Designing a minibinder against an NHLP leader peptide family protein

How can a binder cover a patch of nonpolar and aromatic side chains while also accommodating the positive and negative charges around it? That is the problem posed by this helical site on an NHLP leader peptide family natural product from Nitrospinaceae, whose sequence here may be just one domain. All structures and outcomes come from scoring computer-built interfaces, so they are predictions rather than measurements.

Target sequence: MKNKRKEELNGKWKQVATKAVTDDDFRKKLAKNPLTVMKEFELELPEGIEARLEAGYEIKLFTQPEASEELQEEVKWWKIRVDMIREFGQDDKVEAGTIAAPETEEGV

Starting minibinder: SRRNRRRRVREFRRLKRNIEERVRENKNGSLEEGRKIMREVFRELRDLKASAEFREEVSTEDIADLLDELFDYLDEFD

The predicted pose of the binder on its target:
């Protein structure tokens, strides 16, 4: 992925991620409609990266096998962030009686 | 109070040190472990942000810079 492209993506994502920490309503909206909300921050999937909505509201991202190395690297950038958005929303779904919070390293 | 504000600053500094140590310890680890670190940091930042004293002492910019560092770290995994 080209350095200029990565800098542009990171800048827009920084705004999204920071707002997700500081604004609970935004975080819930983001988790519900990740790609739509990200588009409001000018974060759109480039041509050649496809998204499929799967059971359980999972978004799978993929490219064709013959896609350029640059595009294959960019899809990794997107996968990390789309996956983290879903996890951010799940923290609000942990209620009494269904608590299944993953065990973390026992640090804090 | 002044004591509470100082405690919140120490908590944020402690969070940053803990993150740096965990990132270093997971340098040869996995993306899954890195995501665990990120999830824990995100949760702790939300809990700290609920405090008025934290919001007075730790800027949104400080939070953004920390998150930027963490996603840069996650991007290093293949």
């Amino acid at each position: 992925m080209k350095n200029k492209r990565k800098e542009e993506l990171n800048g827009k994502w920084k705004q999204v991620a920071t707002k997700a920490v500081t604004d609970d309503d935004f975080r819930k909206k983001l988790a519900k409609n990740p790609l739509t909300v990200m588009k409001e921050f000018e974060l759109e999937l480039p041509e050649g990266i496809e998204a499929r909505l799967e059971a359980g509201y999972e978004i799978k991202l993929f490219t064709q096998p013959e896609a350029s190395e640059e595009l294959q690297e960019e899809v990794k950038w997107w996968k990390i962030r789309v996956d983290m958005i879903r996890e951010f929303g799940q923290d609000d779904k942990v209620e009494a009686g269904t608590i299944a919070a993953p065990e973390t390293e026992e640090g804090v | 109070s002044r004591r509470n504000r100082r405690r919140r600053v120490r908590e944020f500094r402690r969070l940053k040190r803990n993150i740096e140590e965990r990132v270093r310890e997971n340098k040869n680890g996995s993306l899954e472990e890195g995501r665990k670190i990120m999830r824990e940091v995100f949760r702790e930042l939300r809990d700290l942000k609920a405090s008025a004293e934290f919001r007075e002492e730790v800027s949104t910019e400080d939070i953004a810079d920390l998150l930027d560092e963490l996603f840069d770290y996650l991007d290093e995994f293949d």

The 78-residue binder faces the target with helices 2 and 4. Every mutation is in the binder, and each candidate is made from, and compared with, the best design so far.

Candidate 1. What does A64->G do in helix 4, where the alanine rests against the target's K14 and T18?

Result: The candidate ranks higher, and G64 is carried forward. Glycine only grazes those residues and binder L67 leaves T18, but binder M38 and F71 now reach the target's F88. Removing the methyl group may let the helices settle more favorably.

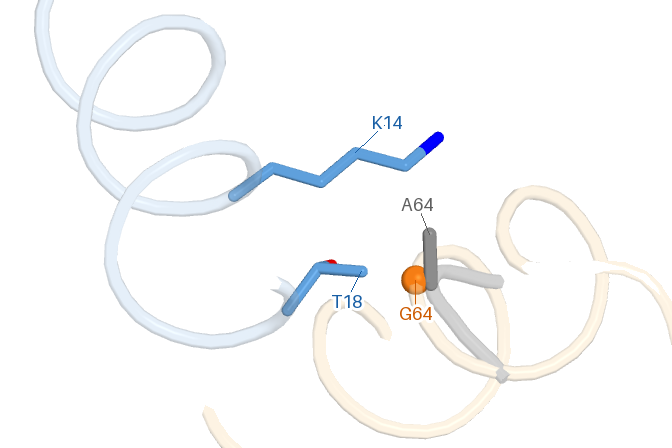
A64->G beside target K14 and T18, with the old side chain gray, the new one orange and target residues blue. Only one of the repeated predictions is pictured each time, with dashes for its possible hydrogen bonds; the description keeps to bonds found in a majority of the models.

Candidate 2. Does I19->S matter, given that this helix 1 isoleucine has no lasting contact with the target?

Result: It is superior by the score, so S19 joins G64 in the best design so far. Serine makes no lasting contact either, and the interface offers no explanation.

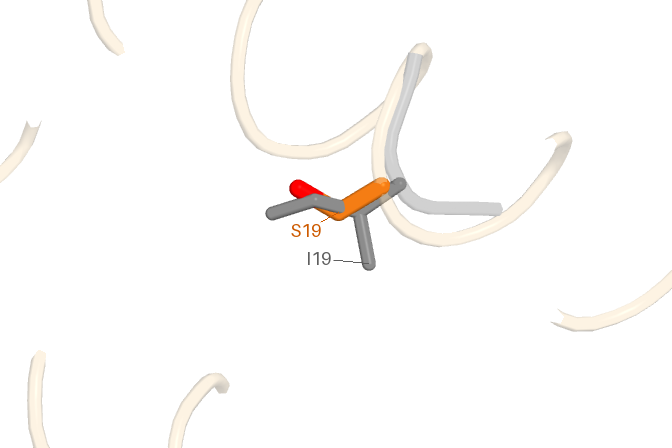
I19->S, with no target residue near enough to draw.

Candidate 3. What follows from F71->R in helix 4, where the ring lies against the target's W13, I80, R81 and M84?

Result: This candidate ranks lower. The binder shifts, and arginine hydrogen-bonds to the target's N10 backbone and touches N10, W13 and R81, leaving I80 and M84. Losing the ring's broad nonpolar face probably hurts, as may placing a positive charge near R81.

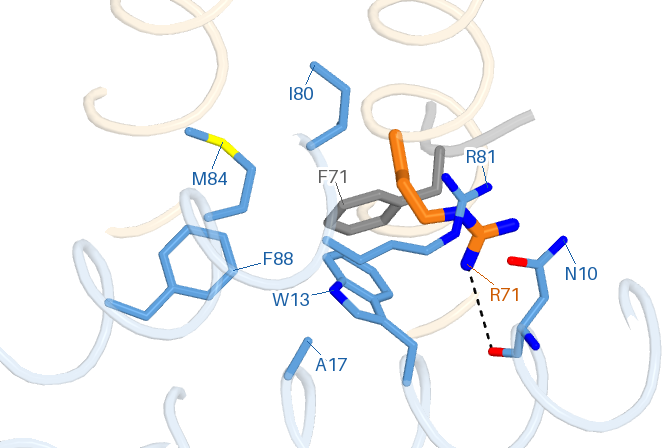
F71->R among target N10, W13, I80, R81 and M84.

Candidate 4. How does F42->M fare in helix 2, where phenylalanine meets the target's A20, V21, R27 and F88?

Result: The ranking is about level, and F42 stays. Methionine keeps V21 and F88 and trades A20 and R27 for M84. Several salt bridges disappear elsewhere, but new packing by binder R39, R46 and L67 may compensate.

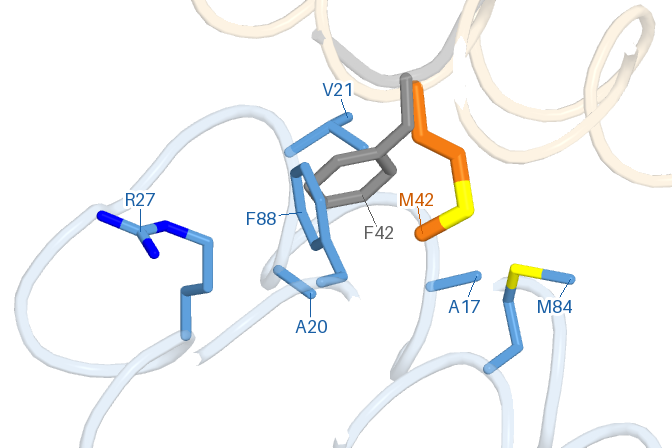
F42->M near target A20, V21, R27, M84 and F88.

Candidate 5. What happens with E61->Q and D75->G in helix 4? E61 forms a salt bridge with the target's K14, and D75 with its K6 and R81.

Result: The pair is inferior by the score. Q61 barely reaches K14, and G75 only brushes the target's K76 and I80. Lost charge pairing is a plausible cause, though the two effects cannot be separated.

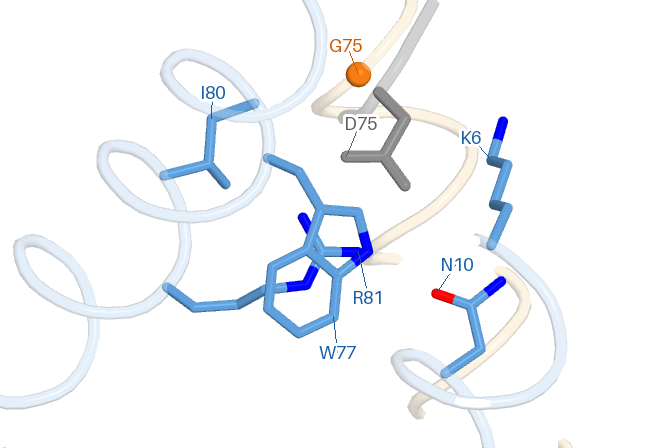
D75->G near target K6, I80 and R81.

Candidate 6. What about E61->I with L74->A in helix 4, replacing a salt bridge to the target's K14 and a leucine that leans on its I80?

Result: The design ranks far lower. I61 has no stable target contact, while A74 still touches I80. A smaller nonpolar surface at 74 could be costly, but either mutation may contribute.

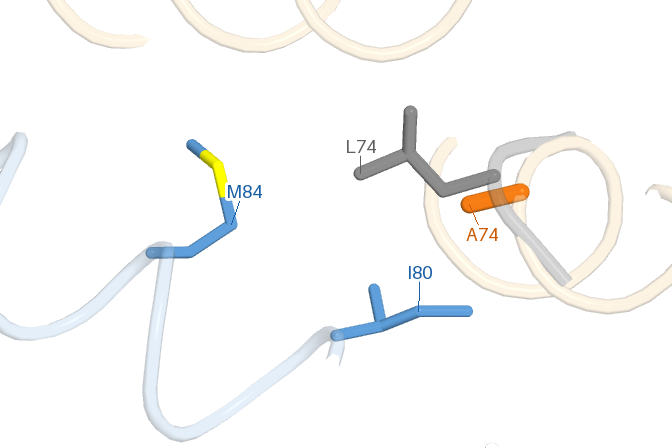
L74->A beside target I80 and M84.

Candidate 7. How do D75->T and D78->P compare? D75 pairs with the target's K6 and R81, while D78, at the binder's tail, skims its K76.

Result: Together they rank lower. Threonine touches the target's W77 and hydrogen-bonds to R81, and proline still only skims K76. A neutral hydrogen bond may be a poor substitute for the salt bridges, although proline's share is unknown.

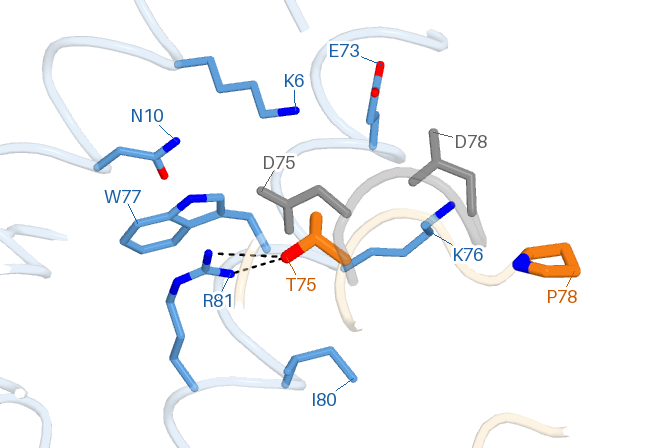
D75->T and D78->P near target K6, K76, W77 and R81.

Candidate 8. What is the effect of I63->A in helix 4, where isoleucine lightly touches the target's T18 and V21?

Result: By the score, it is inferior. Alanine loses even that light contact, and binder R46 loses its salt bridge to the target's D92. The larger side chain may help seat the helix.

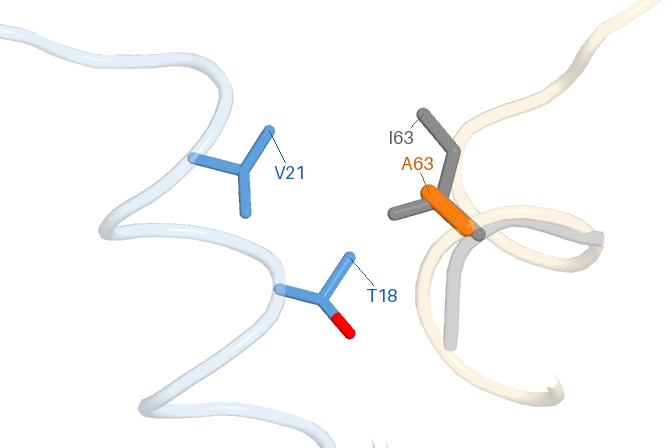
I63->A beside target T18 and V21.

Candidate 9. Where does F71->L place the design, with leucine replacing the ring that contacts the target's W13, I80, R81 and M84?

Result: It ranks far lower. Leucine retains W13, R81 and M84 but misses I80, and binder E61 parts from the target's K14. Nonpolar character alone seems insufficient, suggesting that the ring's size and flat shape matter.

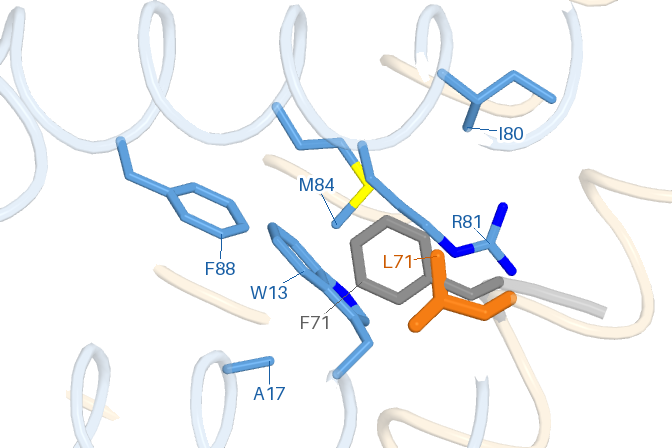
F71->L among target W13, I80, R81 and M84.

Candidate 10. Does R55->I change anything in helix 3, where arginine has no persistent target contact?

Result: The candidate ranks lower. Isoleucine has no such contact either, so any cause may lie within the binder itself.

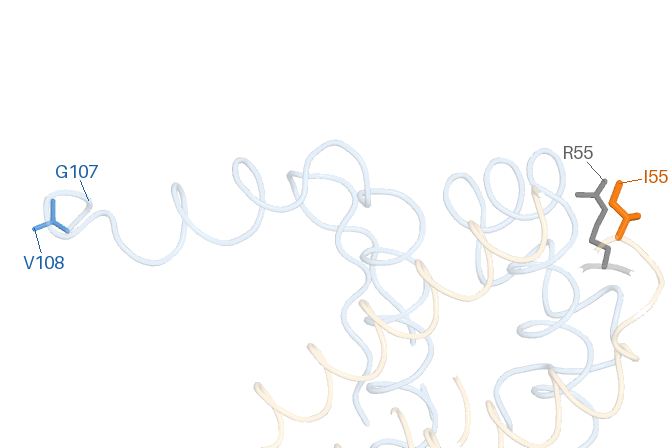
R55->I with target G107 and V108.

Candidate 11. How does F71->I behave, putting a branched side chain where the ring meets the target's W13, I80, R81 and M84?

Result: It is far inferior by the score. The binder moves, and isoleucine lies against the target's N10, W13 and K14. Binder E61 and D65 lose their bridges to K14, and binder L74 leaves I80. Isoleucine apparently cannot fill the space the ring occupies.

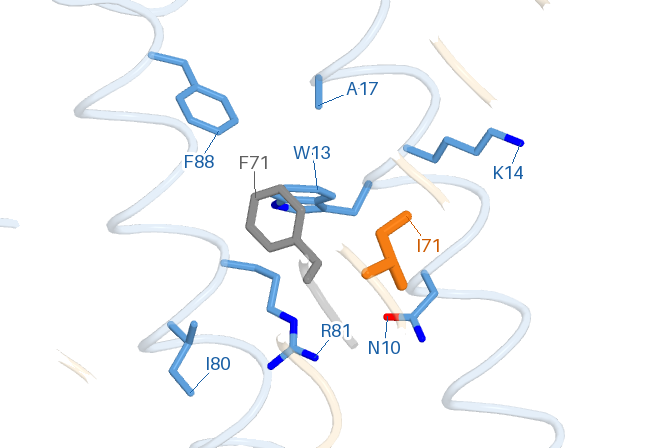
F71->I near target N10, W13, K14, I80 and R81.

Candidate 12. What comes of L45->Q in helix 2, where leucine now only grazes the target's V21?

Result: A lower rank follows. Glutamine grazes V21 too, so the contacts explain little. A polar amide may suit these surroundings less well than leucine.

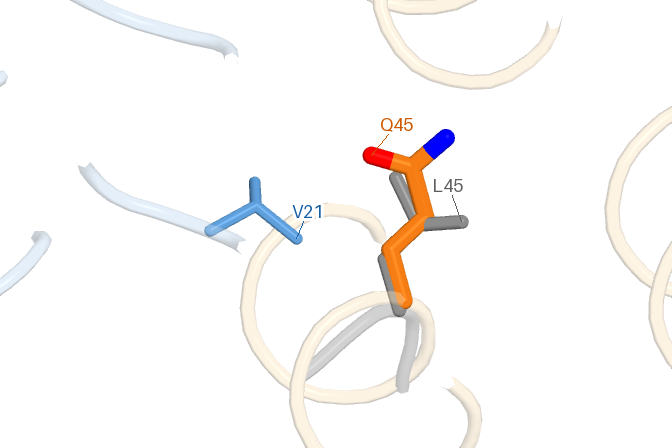
L45->Q beside target V21.

Candidate 13. What does M38->R do in helix 2, where methionine sits against the target's M84 and F88?

Result: The rank is essentially unchanged, and M38 stays. Arginine keeps M84, forms salt bridges with the target's D83 and E87, and hydrogen-bonds to its I80 backbone. Binder R35 and R39 lose their bridges to E87, so the new charge may largely displace existing pairings.

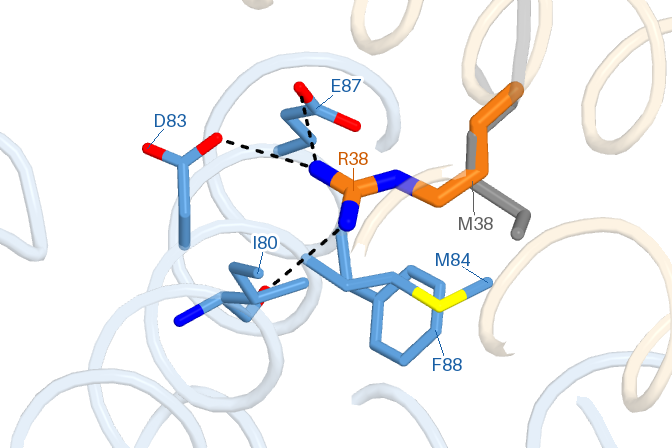
M38->R among target I80, D83, M84, E87 and F88.

Candidate 14. What happens when E61->D shortens the acid that pairs with the target's K14?

Result: The two designs are comparable by the score, and E61 stays. Aspartate makes no lasting target contact, suggesting that this bridge is dispensable. That points tentatively to D75->G and L74->A as the costlier mutations in candidates 5 and 6.

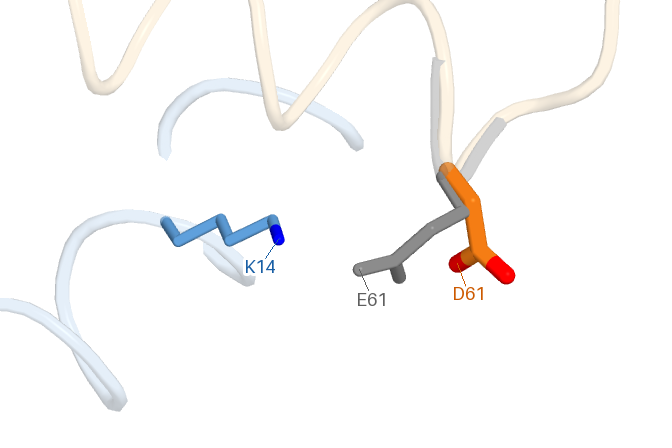
E61->D beside target K14.

Candidate 15. And F71->K, placing lysine where the ring touches the target's W13, I80, R81 and M84?

Result: This design ranks far lower. Lysine contacts the target's N10, W13 and R81, bringing like charges together, and binder E61 and D68 lose their bridges to K14. Since uncharged replacements also rank far lower, the missing ring is the likeliest common cause.

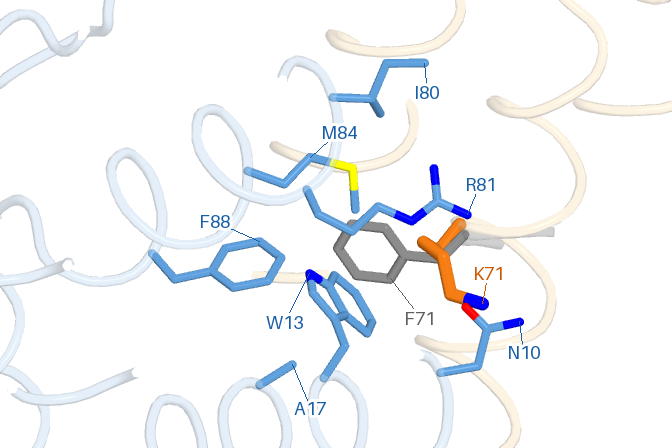
F71->K among target N10, W13, I80, R81 and M84.

Candidate 16. How do R35->L and F42->M fare together in helix 2? R35 pairs with the target's D83 and E87 and touches M84, while F42 meets A20, V21, R27 and F88.

Result: They rank about even with the best design so far, and neither is adopted. L35 keeps only M84, and M42 contacts V21, M84 and F88. Because F42->M alone is also level, the R35 salt bridges appear to add little in this setting.

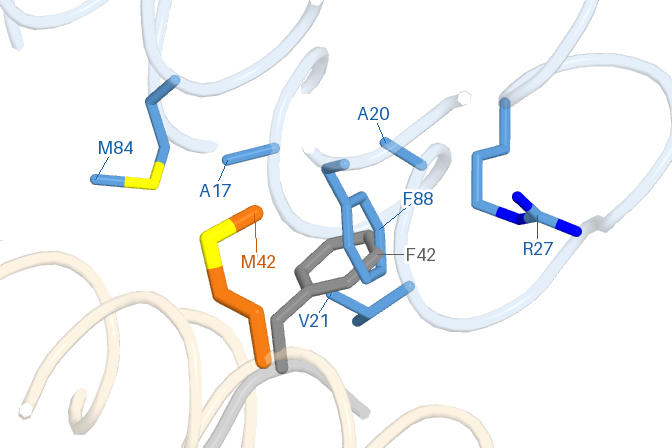
F42->M, from the double mutant, near target V21, R27, M84 and F88.

Candidate 17. What of D65->E with L74->Y in helix 4, where D65 pairs with the target's K14 and L74 rests on its I80?

Result: The combination is far inferior by the score. Tyrosine touches I80 and M84, but E65 hardly reaches K14, and binder E61 and D68 also lose their bridges to it. The longer acid or the bulkier ring may disturb the helix's fit.

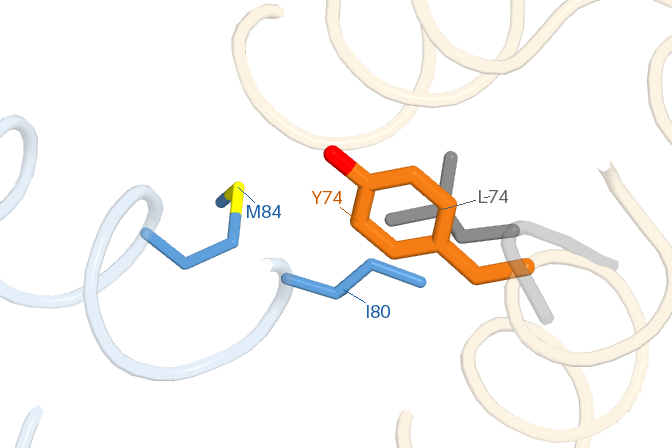
L74->Y beside target I80 and M84.

Candidate 18. What follows from F42->L with D75->E? F42 touches the target's A20, V21, R27 and F88, and D75 pairs with its K6 and R81.

Result: The pair ranks lower. Glutamate preserves both bridges and adds contact with the target's I80, whereas leucine keeps only F88. Reduced packing at 42 is the likelier cause, though neither mutation is tested alone.

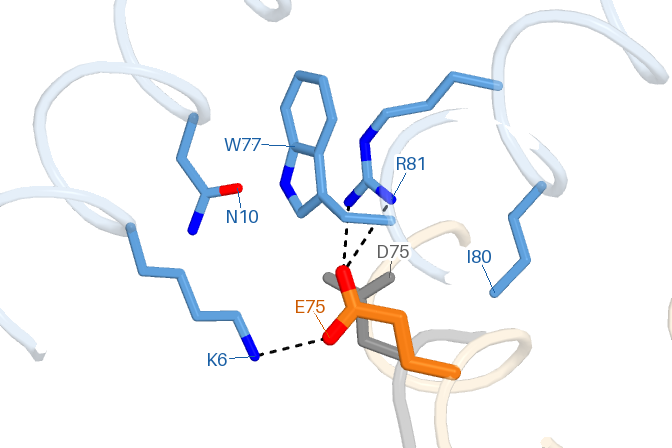
D75->E near target K6, I80 and R81.

Candidate 19. How do T60->D and D68->M compare in helix 4? T60 touches the target's T18, while D68 lies along its K14 and forms a salt bridge with it.

Result: This candidate ranks higher, and both mutations are kept. D60 still touches T18, methionine spreads across the target's N10, W13 and K14, and binder I63 and L67 pack against V21. Broader packing may outweigh the lost bridge, but neither mutation can be credited alone.

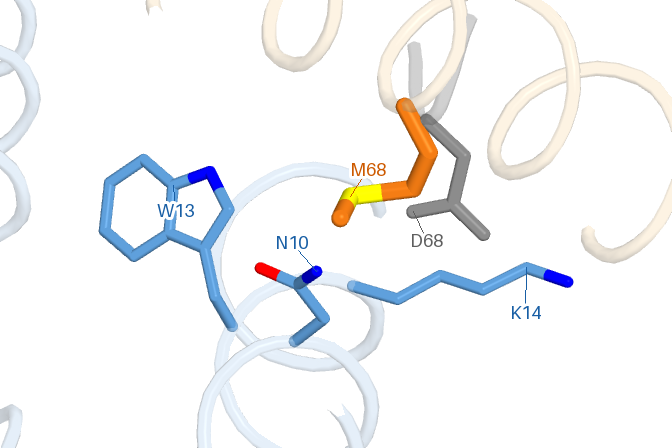
D68->M against target N10, W13 and K14.

The best design overall is candidate 19, carrying I19->S, T60->D, A64->G and D68->M. It ranks far higher than the start, and its interface is predicted with confidence.

Final minibinder: SRRNRRRRVREFRRLKRNSEERVRENKNGSLEEGRKIMREVFRELRDLKASAEFREEVSDEDIGDLLMELFDYLDEFD

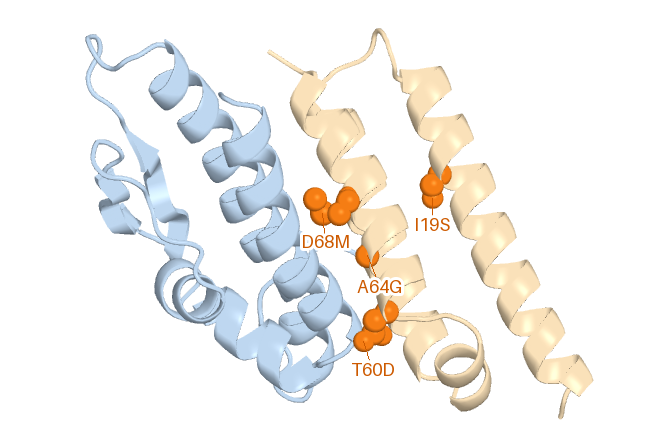
The final complex, with the target pale blue, the binder pale orange and side chains that differ from the start as orange spheres.

What does this target want from a binder? The predictions favor a nonpolar center built around binder F71, whose ring meets the target's W13, I80, R81, M84 and F88. Binder position 42 seems to need a large nonpolar side chain reaching V21 and F88, and phenylalanine and methionine perform similarly. Around these, the best design uses M38 against the target's M84 and F88, I63 and L67 against V21, and L74 against I80. Glycine is favored over alanine at binder position 64, as is the pairing of D60 with M68.

At the rim, the predictions favor complementary charges: binder R35, R39, R43 and R46 face the target's D83, E87, D91 and D92, while binder E61 and D65 meet K14 and D75 meets R81. Keeping an acid at 75 looks prudent, whereas the bridges from 35 and 61 appear more expendable, and extra bridges from 38 bring no predicted gain.

The predictions argue against aliphatic or positive replacements for F71, shrinking I63, glutamine at 45 and isoleucine at 55. Alanine or tyrosine at 74 and leucine at 42 also warrant caution, though that evidence comes only from paired mutations. Away from the interface, serine is favored over isoleucine at 19, for reasons the contacts do not reveal.